# Mutations in a nanobody modelled against a VapC toxin

The binder covered a surface formed by helices and an adjoining loop of a bacterial VapC family toxin, from a type II toxin-antitoxin system. Basic side chains lay there beside a small hydrophobic patch and exposed backbone. All structures and effects described here came from computational predictions assessed at the interface, not from measurements.

Target: MTTFVIDAKVAISLATNAVPIPPDHSLTAPTLLRSQVLTLVYASVRRGEMDERTGRKVLDDIRGLQVRLLGDRSLQDRAWRIAVKLNLPDTYQAEYIALTQLQADALATADKKLADAAGAFVQVVTPAEILRSSL

Starting nanobody: EVQLVESGGGLVQAGGSLRLSCAASGRTSSIYIMGWFRQAPGKERTFVARIFWKNGNTYYADSVKGRFTISRDNAKNTVYLQMNSLKPEDTAIYYCAARARGSDAVLFDYWGQGTQVTVSS

In silico complex, binder last:
């Protein structure tokens, strides 16, 4: 079993492309993911990149990915300490790094800023790695 | 508890090469990541490279990509930093660092004493 932390853009991409995830891969994210996905999909609808029906379908399809969400005190404490240590302006990236350290094998992201912040401390892979068989 | 000992530093001309070694001892079975940091005179310690112990995945700071190579020898509990095409700005104390699985530390738990690398023009 290989566990990946995913960010909001990866969640949207997986849901939009409807590509099967290997059964020996599992997905996790901070509870923050829900708010970030919501605002990104809303913004995309507002810009006319998708209509509202499509946006709401994407939100529903993300729920079908069965992403395990974590937002407990242990995650929050570690995210705070990472944000302090890296001198970050907020804890958003730190939550993803912290969850990868606590619960996952890798952080799957295409976001260069998140990858650069995380890469010294956790394994970072491209979203394509989620879809590749471990065998 | 893990102890880290660096070696291989020295004086080298620009364009030259050096190979640093870091041997780990003690409770090494819990080592998850090993890596290198450096501190130039009057500057903060900065990340250079790290390697995951089990799968060998590497990551490099942009300033050293293509010039430096991190590697490991799991049997010897040793990590190496091959430094090629050295520049005067690579002059620093180089520190080995390690992170143990399940560690309370948010970054790296264990640090070596450092080895000086000086690149003359």
């Amino acid at each position: 079993m290989t566990t990946f932390v995913i960010d909001a853009k990866v969640a949207i991409s997986l849901a939009t492309n409807a590509v099967p995830i290997p059964p020996d891969h599992s997905l996790t994210a901070p509870t923050l993911l829900r708010s970030q996905v919501l605002t990104l999909v809303y913004a995309s609808v507002r810009r006319g990149e998708m209509d509202e029906r499509t946006g709401r379908k994407v939100l529903d399809d993300i729920r079908g990915l069965q992403v395990r969400l974590l937002g407990d005190r242990s995650l929050q404490d570690r995210a705070w300490r990472i944000a302090v240590k890296l001198n970050l302006p907020d804890t958003y990236q730190a939550e993803y790094i912290a969850l990868t350290q606590l619960q996952a094998d890798a952080l799957a992201t295409a976001d260069k800023k998140l990858a650069d912040a995380a890469g010294a401390f956790v394994q970072v892979v491209t979203p394509a790695e989620i879809l590749r068989s471990s065998l | 508890e893990v102890q880290l000992v660096e070696s291989g530093g020295g004086l080298v001309q620009a364009g030259g090469s050096l190979r640093l070694s870091c041997a780990a001892s003690g409770r090494t079975s819990s080592i998850y990541i090993m890596g290198w940091f450096r501190q130039a005179p009057g500057k903060e310690r900065t990340f250079v490279a790290r390697i995951f112990w089990k799968n060998g995945n590497t990551y490099y700071a942009d300033s050293v990509k293509g010039r430096f190579t991190i590697s490991r020898d799991n049997a010897k509990n040793t990590v190496y930093l091959q430094m090629n095409s050295l520049k005067p700005e690579d002059t620093a104390i180089y520190y080995c660092a390690a992170r143990a699985r399940g560690s309370d530390a948010v970054l790296f738990d264990y640090w070596g004493q450092g080895t000086q690398v000086t690149v003359s023009s």

Residues were numbered sequentially along each chain, not by an antibody scheme. All mutations were in the binder, each variant being built on the best design so far.

## F52M, S103A and L107P

In CDR2, F52 lay against target V122 and Q123. In CDR3, the S103 backbone hydrogen-bonded to target R78, and L107 rested on target K85 and F121. Together, the mutations likely disfavored complex formation strongly, and no reliable pose emerged. Proline may have constrained CDR3, although the lost aromatic ring could also have mattered.

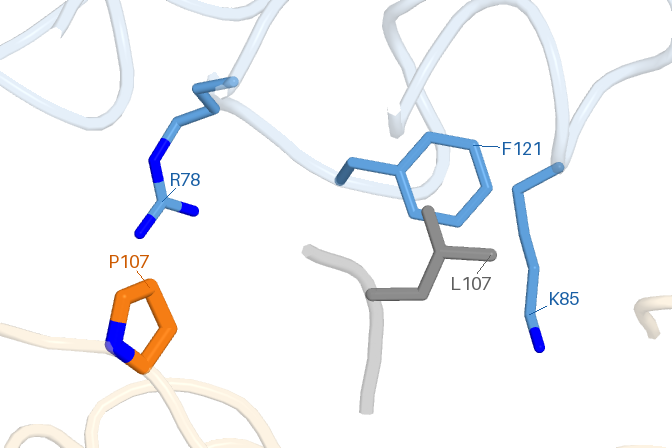
L107P near target R78, K85 and F121, with the variant laid onto the earlier pose (old side chain gray, new one orange, target residues blue). Only one of the repeated predictions is pictured each time, with dashes for its possible hydrogen bonds; the text follows the consensus of the predictions, so the two can differ.

## R99L and L107E

In CDR3, R99 sat near the like-charged target R78, while L107 touched target K85 and F121. Predicted affinity fell sharply, and the binder could not be placed with confidence. Any relief of repulsion was perhaps outweighed by putting a carboxylate beside the F121 ring.

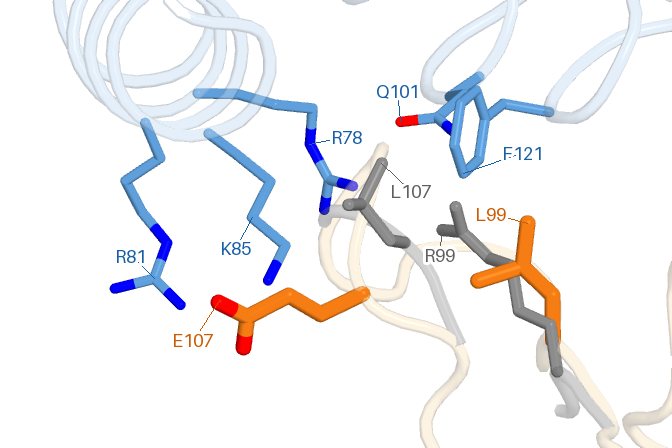
L107E and R99L with target R78, R81, K85, Q101 and F121.

## Y59Q, S103G and D104T

CDR2 residue Y59 covered target G119 and A120, and the backbones of S103 and D104 hydrogen-bonded to target R78 and R81, respectively. Against the starting design, this variant ranked far lower for predicted binding, with no dependable pose. It may have lacked both a flat ring over the helix and an acidic residue near the arginines.

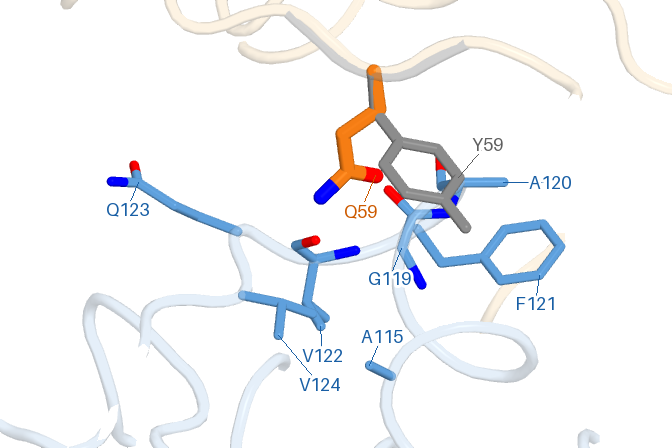
Y59Q laid onto the earlier pose, near target A115, G119 and A120.

## Y32N, A105S and L107G

Y32 in CDR1 had no steady target contact, the A105 backbone hydrogen-bonded to target R78, and L107 leaned on target K85 and F121. On this prediction, the mutations would make binding stronger, and all three were carried forward.

N32 stayed clear of the target, S105 kept the backbone bond, and G107 only grazed K85 and F121. Binder Y59 lost contact with target A120, and binder D62 approached the like-charged target D116. These contacts did not explain the gain. Glycine may have let CDR3 settle more comfortably, but its effect was not isolated.

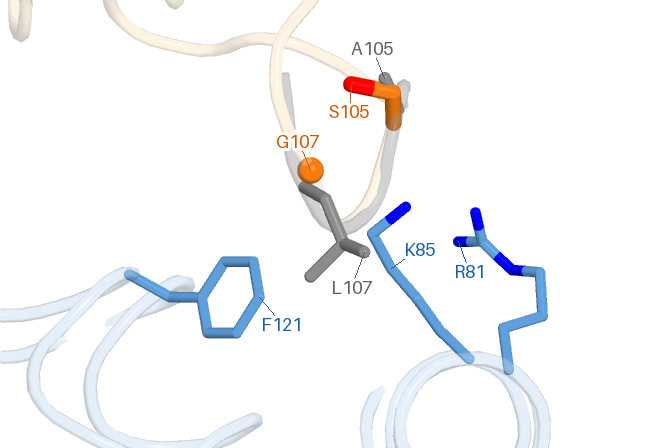
L107G and A105S with target R81, K85 and F121.

## R50W and R99E

R50 in CDR2 hydrogen-bonded to the backbone of target G119 and V122 and touched A120, while R99 neighbored target R78. The pair likely worked strongly against complex formation, leaving the pose unresolved. Tryptophan probably could not replace arginine's multiple hydrogen-bond donors, whatever the charge reversal at 99 offered.

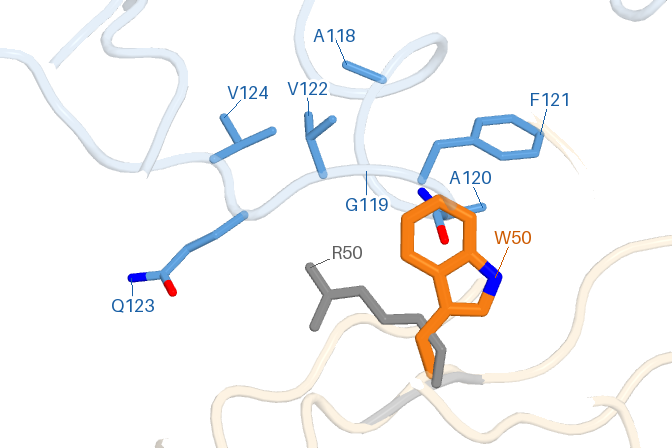
R50W laid onto the earlier pose, near target G119, A120 and V122.

## V106T and G107W

CDR3 residue V106 nestled among target R81, I82 and K85, with its backbone bonded to Q101. G107 only brushed target K85 and F121. Modelled affinity dropped far below that of the best design so far, without a credible pose. Threonine may have been too polar for this niche, or tryptophan too bulky beside it.

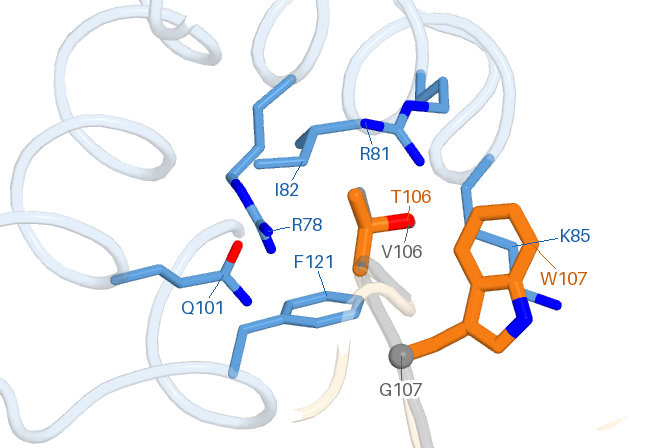
V106T and G107W with target R81, I82, K85, Q101 and F121.

## F52L, R99K and G107E

F52 contacted target V122 and Q123, R99 lay near target R78, and G107 skimmed target K85 and F121. This variant ranked far lower for computed binding.

L52 retained Q123 but lost V122, and K99 remained close to R78. Salt bridges formed between E107 and target K85 and between binder K54 and target D105, while binder V106 lost its backbone bond to target Q101. The new charge pairs apparently did not compensate for the lost packing and backbone anchoring.

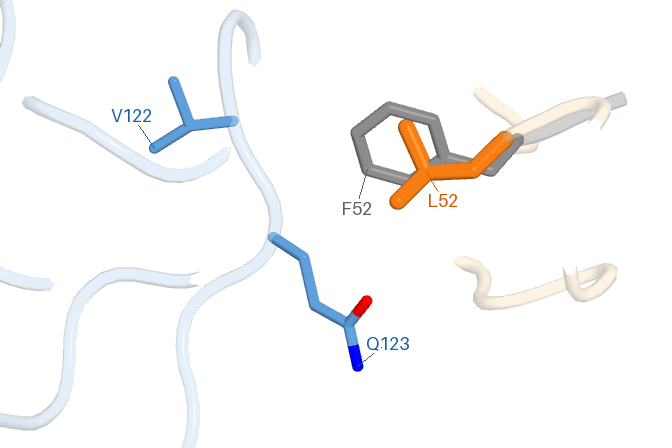
F52L with target V122 and Q123.

## Y59K, D104G and G107L

Y59 lay over target G119, the D104 backbone now bonded to both target R78 and R81, and G107 had little contact with target K85 and F121. Binding was predicted to be much weaker, and no trustworthy pose was found. Adding a lysine and removing an aspartate made the binder more positive, which may have suited this basic surface poorly.

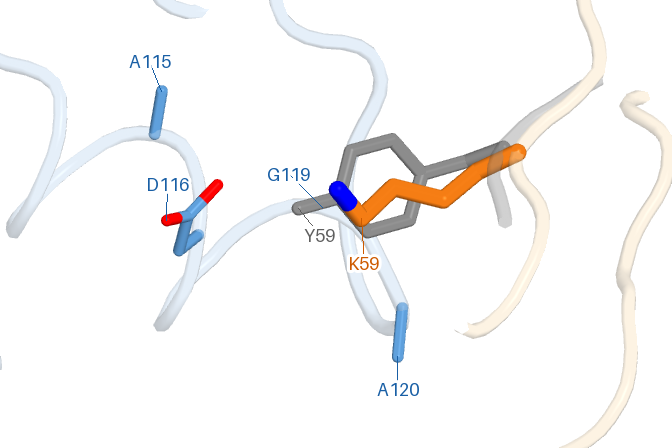
Y59K with target A115, D116, G119 and A120.

## F52R and G107L

F52 rested on target V122 and Q123, and G107 sat at the edge of K85 and F121. The mutations likely hindered complex formation severely, and the binder's placement was uncertain. Because leucine at 107 had allowed a pose in the starting design, the charged replacement of F52 was the more suspect, though it was not tested alone.

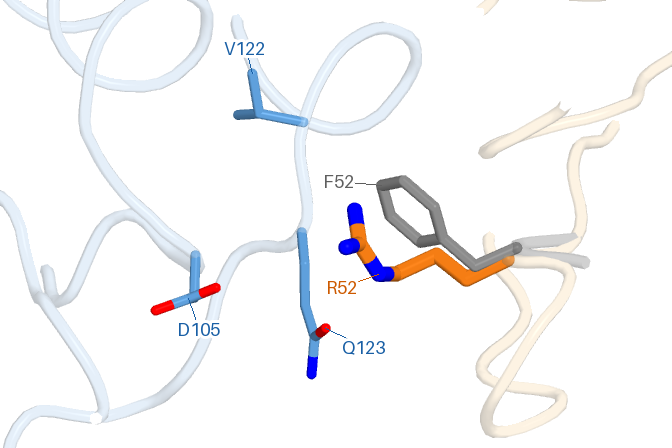
F52R with target D105, V122 and Q123.

## I33S and N57Y

I33 in CDR1 lightly touched target F121, and N57 in CDR2 lay against target Q123. Expected affinity was greatly diminished, with no convincing pose. Serine may have removed useful hydrophobic cover near F121, or tyrosine may have crowded the target loop.

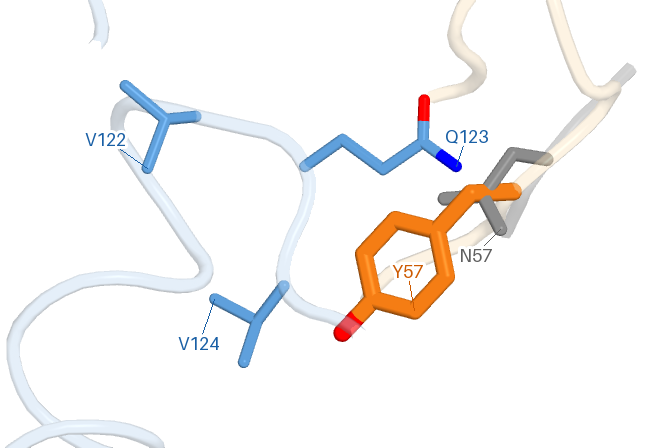
N57Y with target V122, Q123 and V124.

## R50Q, N55D and D104Y

R50 bonded to the backbone of target G119 and V122, CDR2 residue N55 to target Q123, and the D104 backbone to target R78 and R81. The variant ranked far below the best design so far for predicted binding and lacked a reliable pose. Glutamine was probably too short to replace arginine, although the other mutations also altered hydrogen-bonding positions.

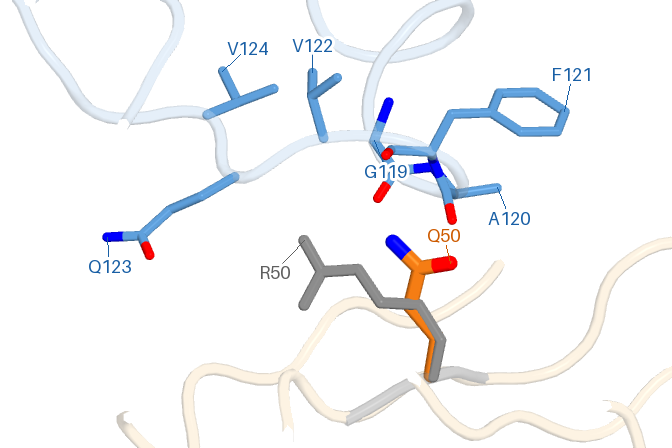
R50Q laid onto the earlier pose, near target G119, A120 and V122.

## R99L and G107L

R99 faced the positive charge of target R78, and G107 made only glancing contact with target K85 and F121. On this prediction, the two leucines would weaken binding greatly, and no pose was well supported. Every replacement of R99 had accompanied a large loss, so it may have helped shape CDR3, but none was tested alone.

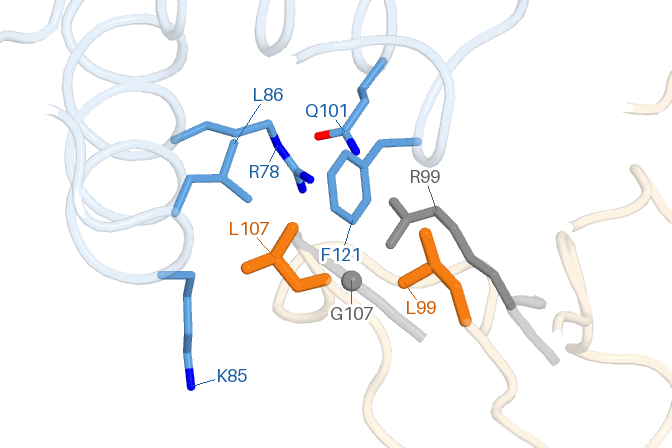
G107L and R99L with target R78, K85, L86 and F121.

## S103V and S105K

Both serines hydrogen-bonded to target R78 through their backbones. Their replacement likely disfavored complex formation heavily, leaving no dependable pose. Branched valine may have distorted the loop, while lysine would have brought positive charge toward target R78 and R81.

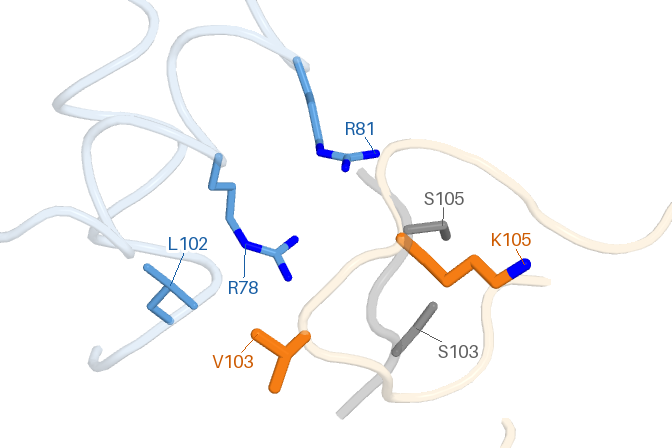
S105K and S103V with target R78, R81 and L102.

## M34I and A100L

Neither M34 in CDR1 nor A100 in CDR3 had a steady contact with the target. Predicted affinity improved over the best design so far, and both mutations were kept.

The new residues also stayed off the target. However, binder I33 now packed against target F121, and binder Y59 gained a hydrogen bond to the backbone of target A115. The effect was probably indirect, with altered packing inside the nanobody positioning the contact residues better.

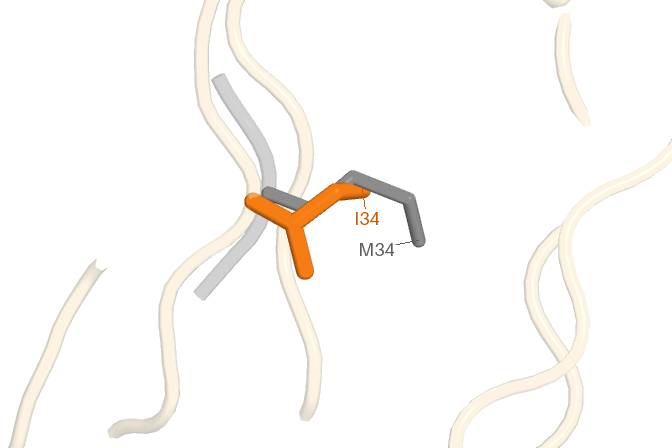
M34I, with no target residue close enough to be drawn.

## I33A, I34M and N55D

I33 rested on target F121, I34 had no steady target contact, and N55 bonded to target Q123. Compared with the new best design, this variant ranked far lower for modelled binding and could not be confidently placed. Shortening I33 and reverting position 34 may have undone the fit at F121, while aspartate removed a hydrogen-bond donor near Q123.

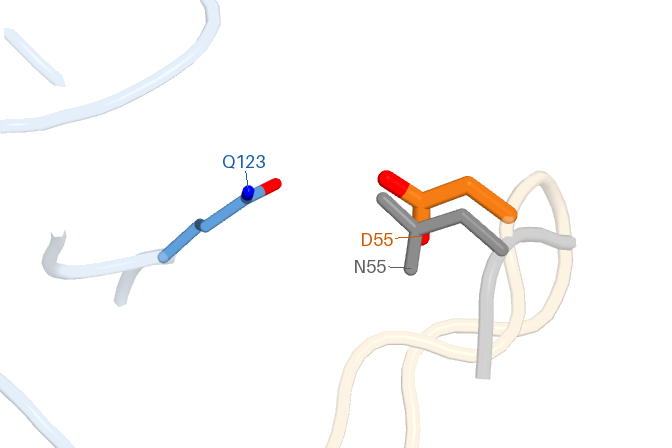
N55D with target Q123.

## N57A and V106N

N57 touched target Q123, while V106 sat among target R81, I82 and K85 and bonded to Q101 through its backbone. Binding was expected to be far weaker, and the pose was unresolved. Like threonine earlier, asparagine may have been too polar against I82 and the aliphatic stems of the basic residues, though N57A could have contributed.

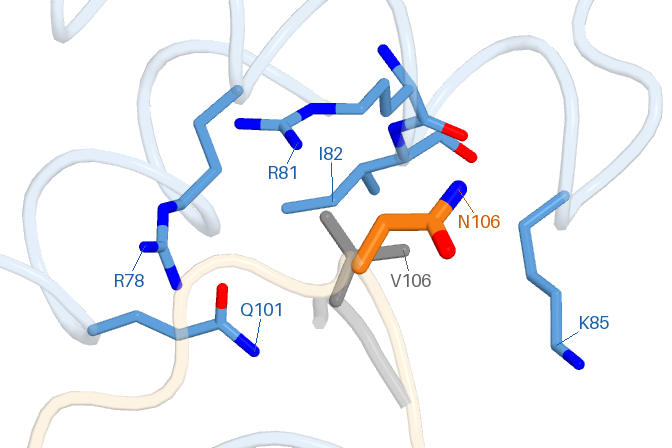
V106N with target R78, R81, I82, K85 and Q101.

## I33H, Y59W and S103L

I33 contacted target F121, and the S103 backbone bonded to target R78. Y59 covered target G119 and hydrogen-bonded to D116 and the A115 backbone. The mutations likely impeded complex formation greatly, with no credible pose. Tryptophan lacked the hydroxyl that presumably made those bonds, and the other replacements may have fitted poorly too.

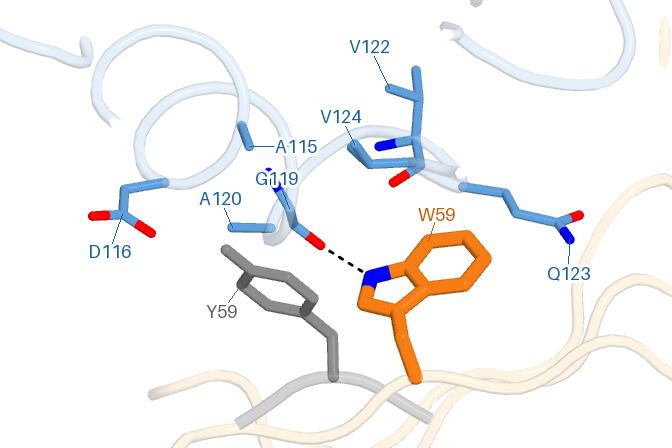
Y59W with target A115, D116, G119 and A120.

## I33A, W53S and V106I

I33 lay against target F121, W53 in CDR2 had no steady target contact, and V106 occupied the niche of target R81, I82 and K85. Predicted affinity was lower than that of the best design so far.

I106 kept valine's contacts, including the Q101 bond, and also reached target R78. S53 stayed off the target, while both A33 and binder F108 lost contact with F121. Uncovering that ring probably cost more than the larger residue at 106 added.

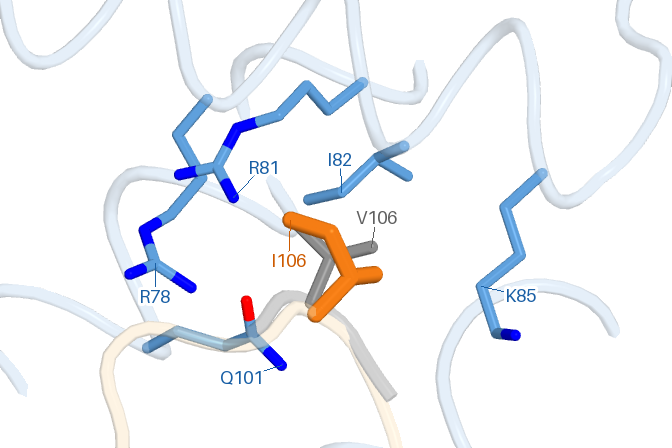
V106I with target R78, R81, I82, K85 and Q101.

## The final design

The best design overall carried Y32N, M34I, A100L, A105S and L107G. It ranked far above the start for predicted binding, with a moderately confident interface.

Final nanobody: EVQLVESGGGLVQAGGSLRLSCAASGRTSSINIIGWFRQAPGKERTFVARIFWKNGNTYYADSVKGRFTISRDNAKNTVYLQMNSLKPEDTAIYYCAARLRGSDSVGFDYWGQGTQVTVSS

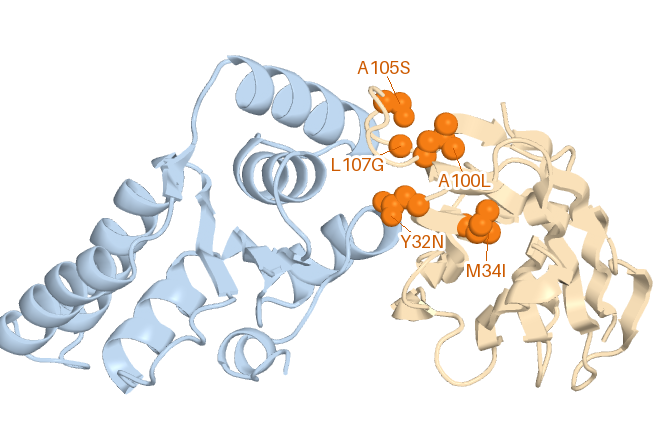
The final complex, with the target pale blue, the binder pale orange and side chains differing from the start as orange spheres.

## What the predictions favored

Because mutations always came in groups, preferences at single positions remained inferences. On the helices, the predictions favored a CDR3 whose backbone at 103–105 bonded to target R78 and R81, with small serines flanking an acidic D104. They also favored an aliphatic residue at binder 106 against target I82, anchored by its backbone to Q101, and glycine at 107. Binder I33 and F108 supplied hydrophobic cover for target F121.

Toward the target loop, the preferred design kept R50 to bond with the G119 and V122 backbone, aromatic F52 on V122 and Q123, and small amides at 55 and 57 beside Q123. Binder Y59 bonded to target A115 and D116. In the framework, F47 lay on target A120 and D62 paired with target K112.

The predictions argued against polar residues at 106, bulk at 103, added positive charge near the target's arginines, and shrinking I33. Neither removing the like charge at R99 nor adding salt bridges rescued a variant. The gains came with mutations that added no direct side-chain contact, suggesting that this target rewarded well-positioned loops more than extra contacts.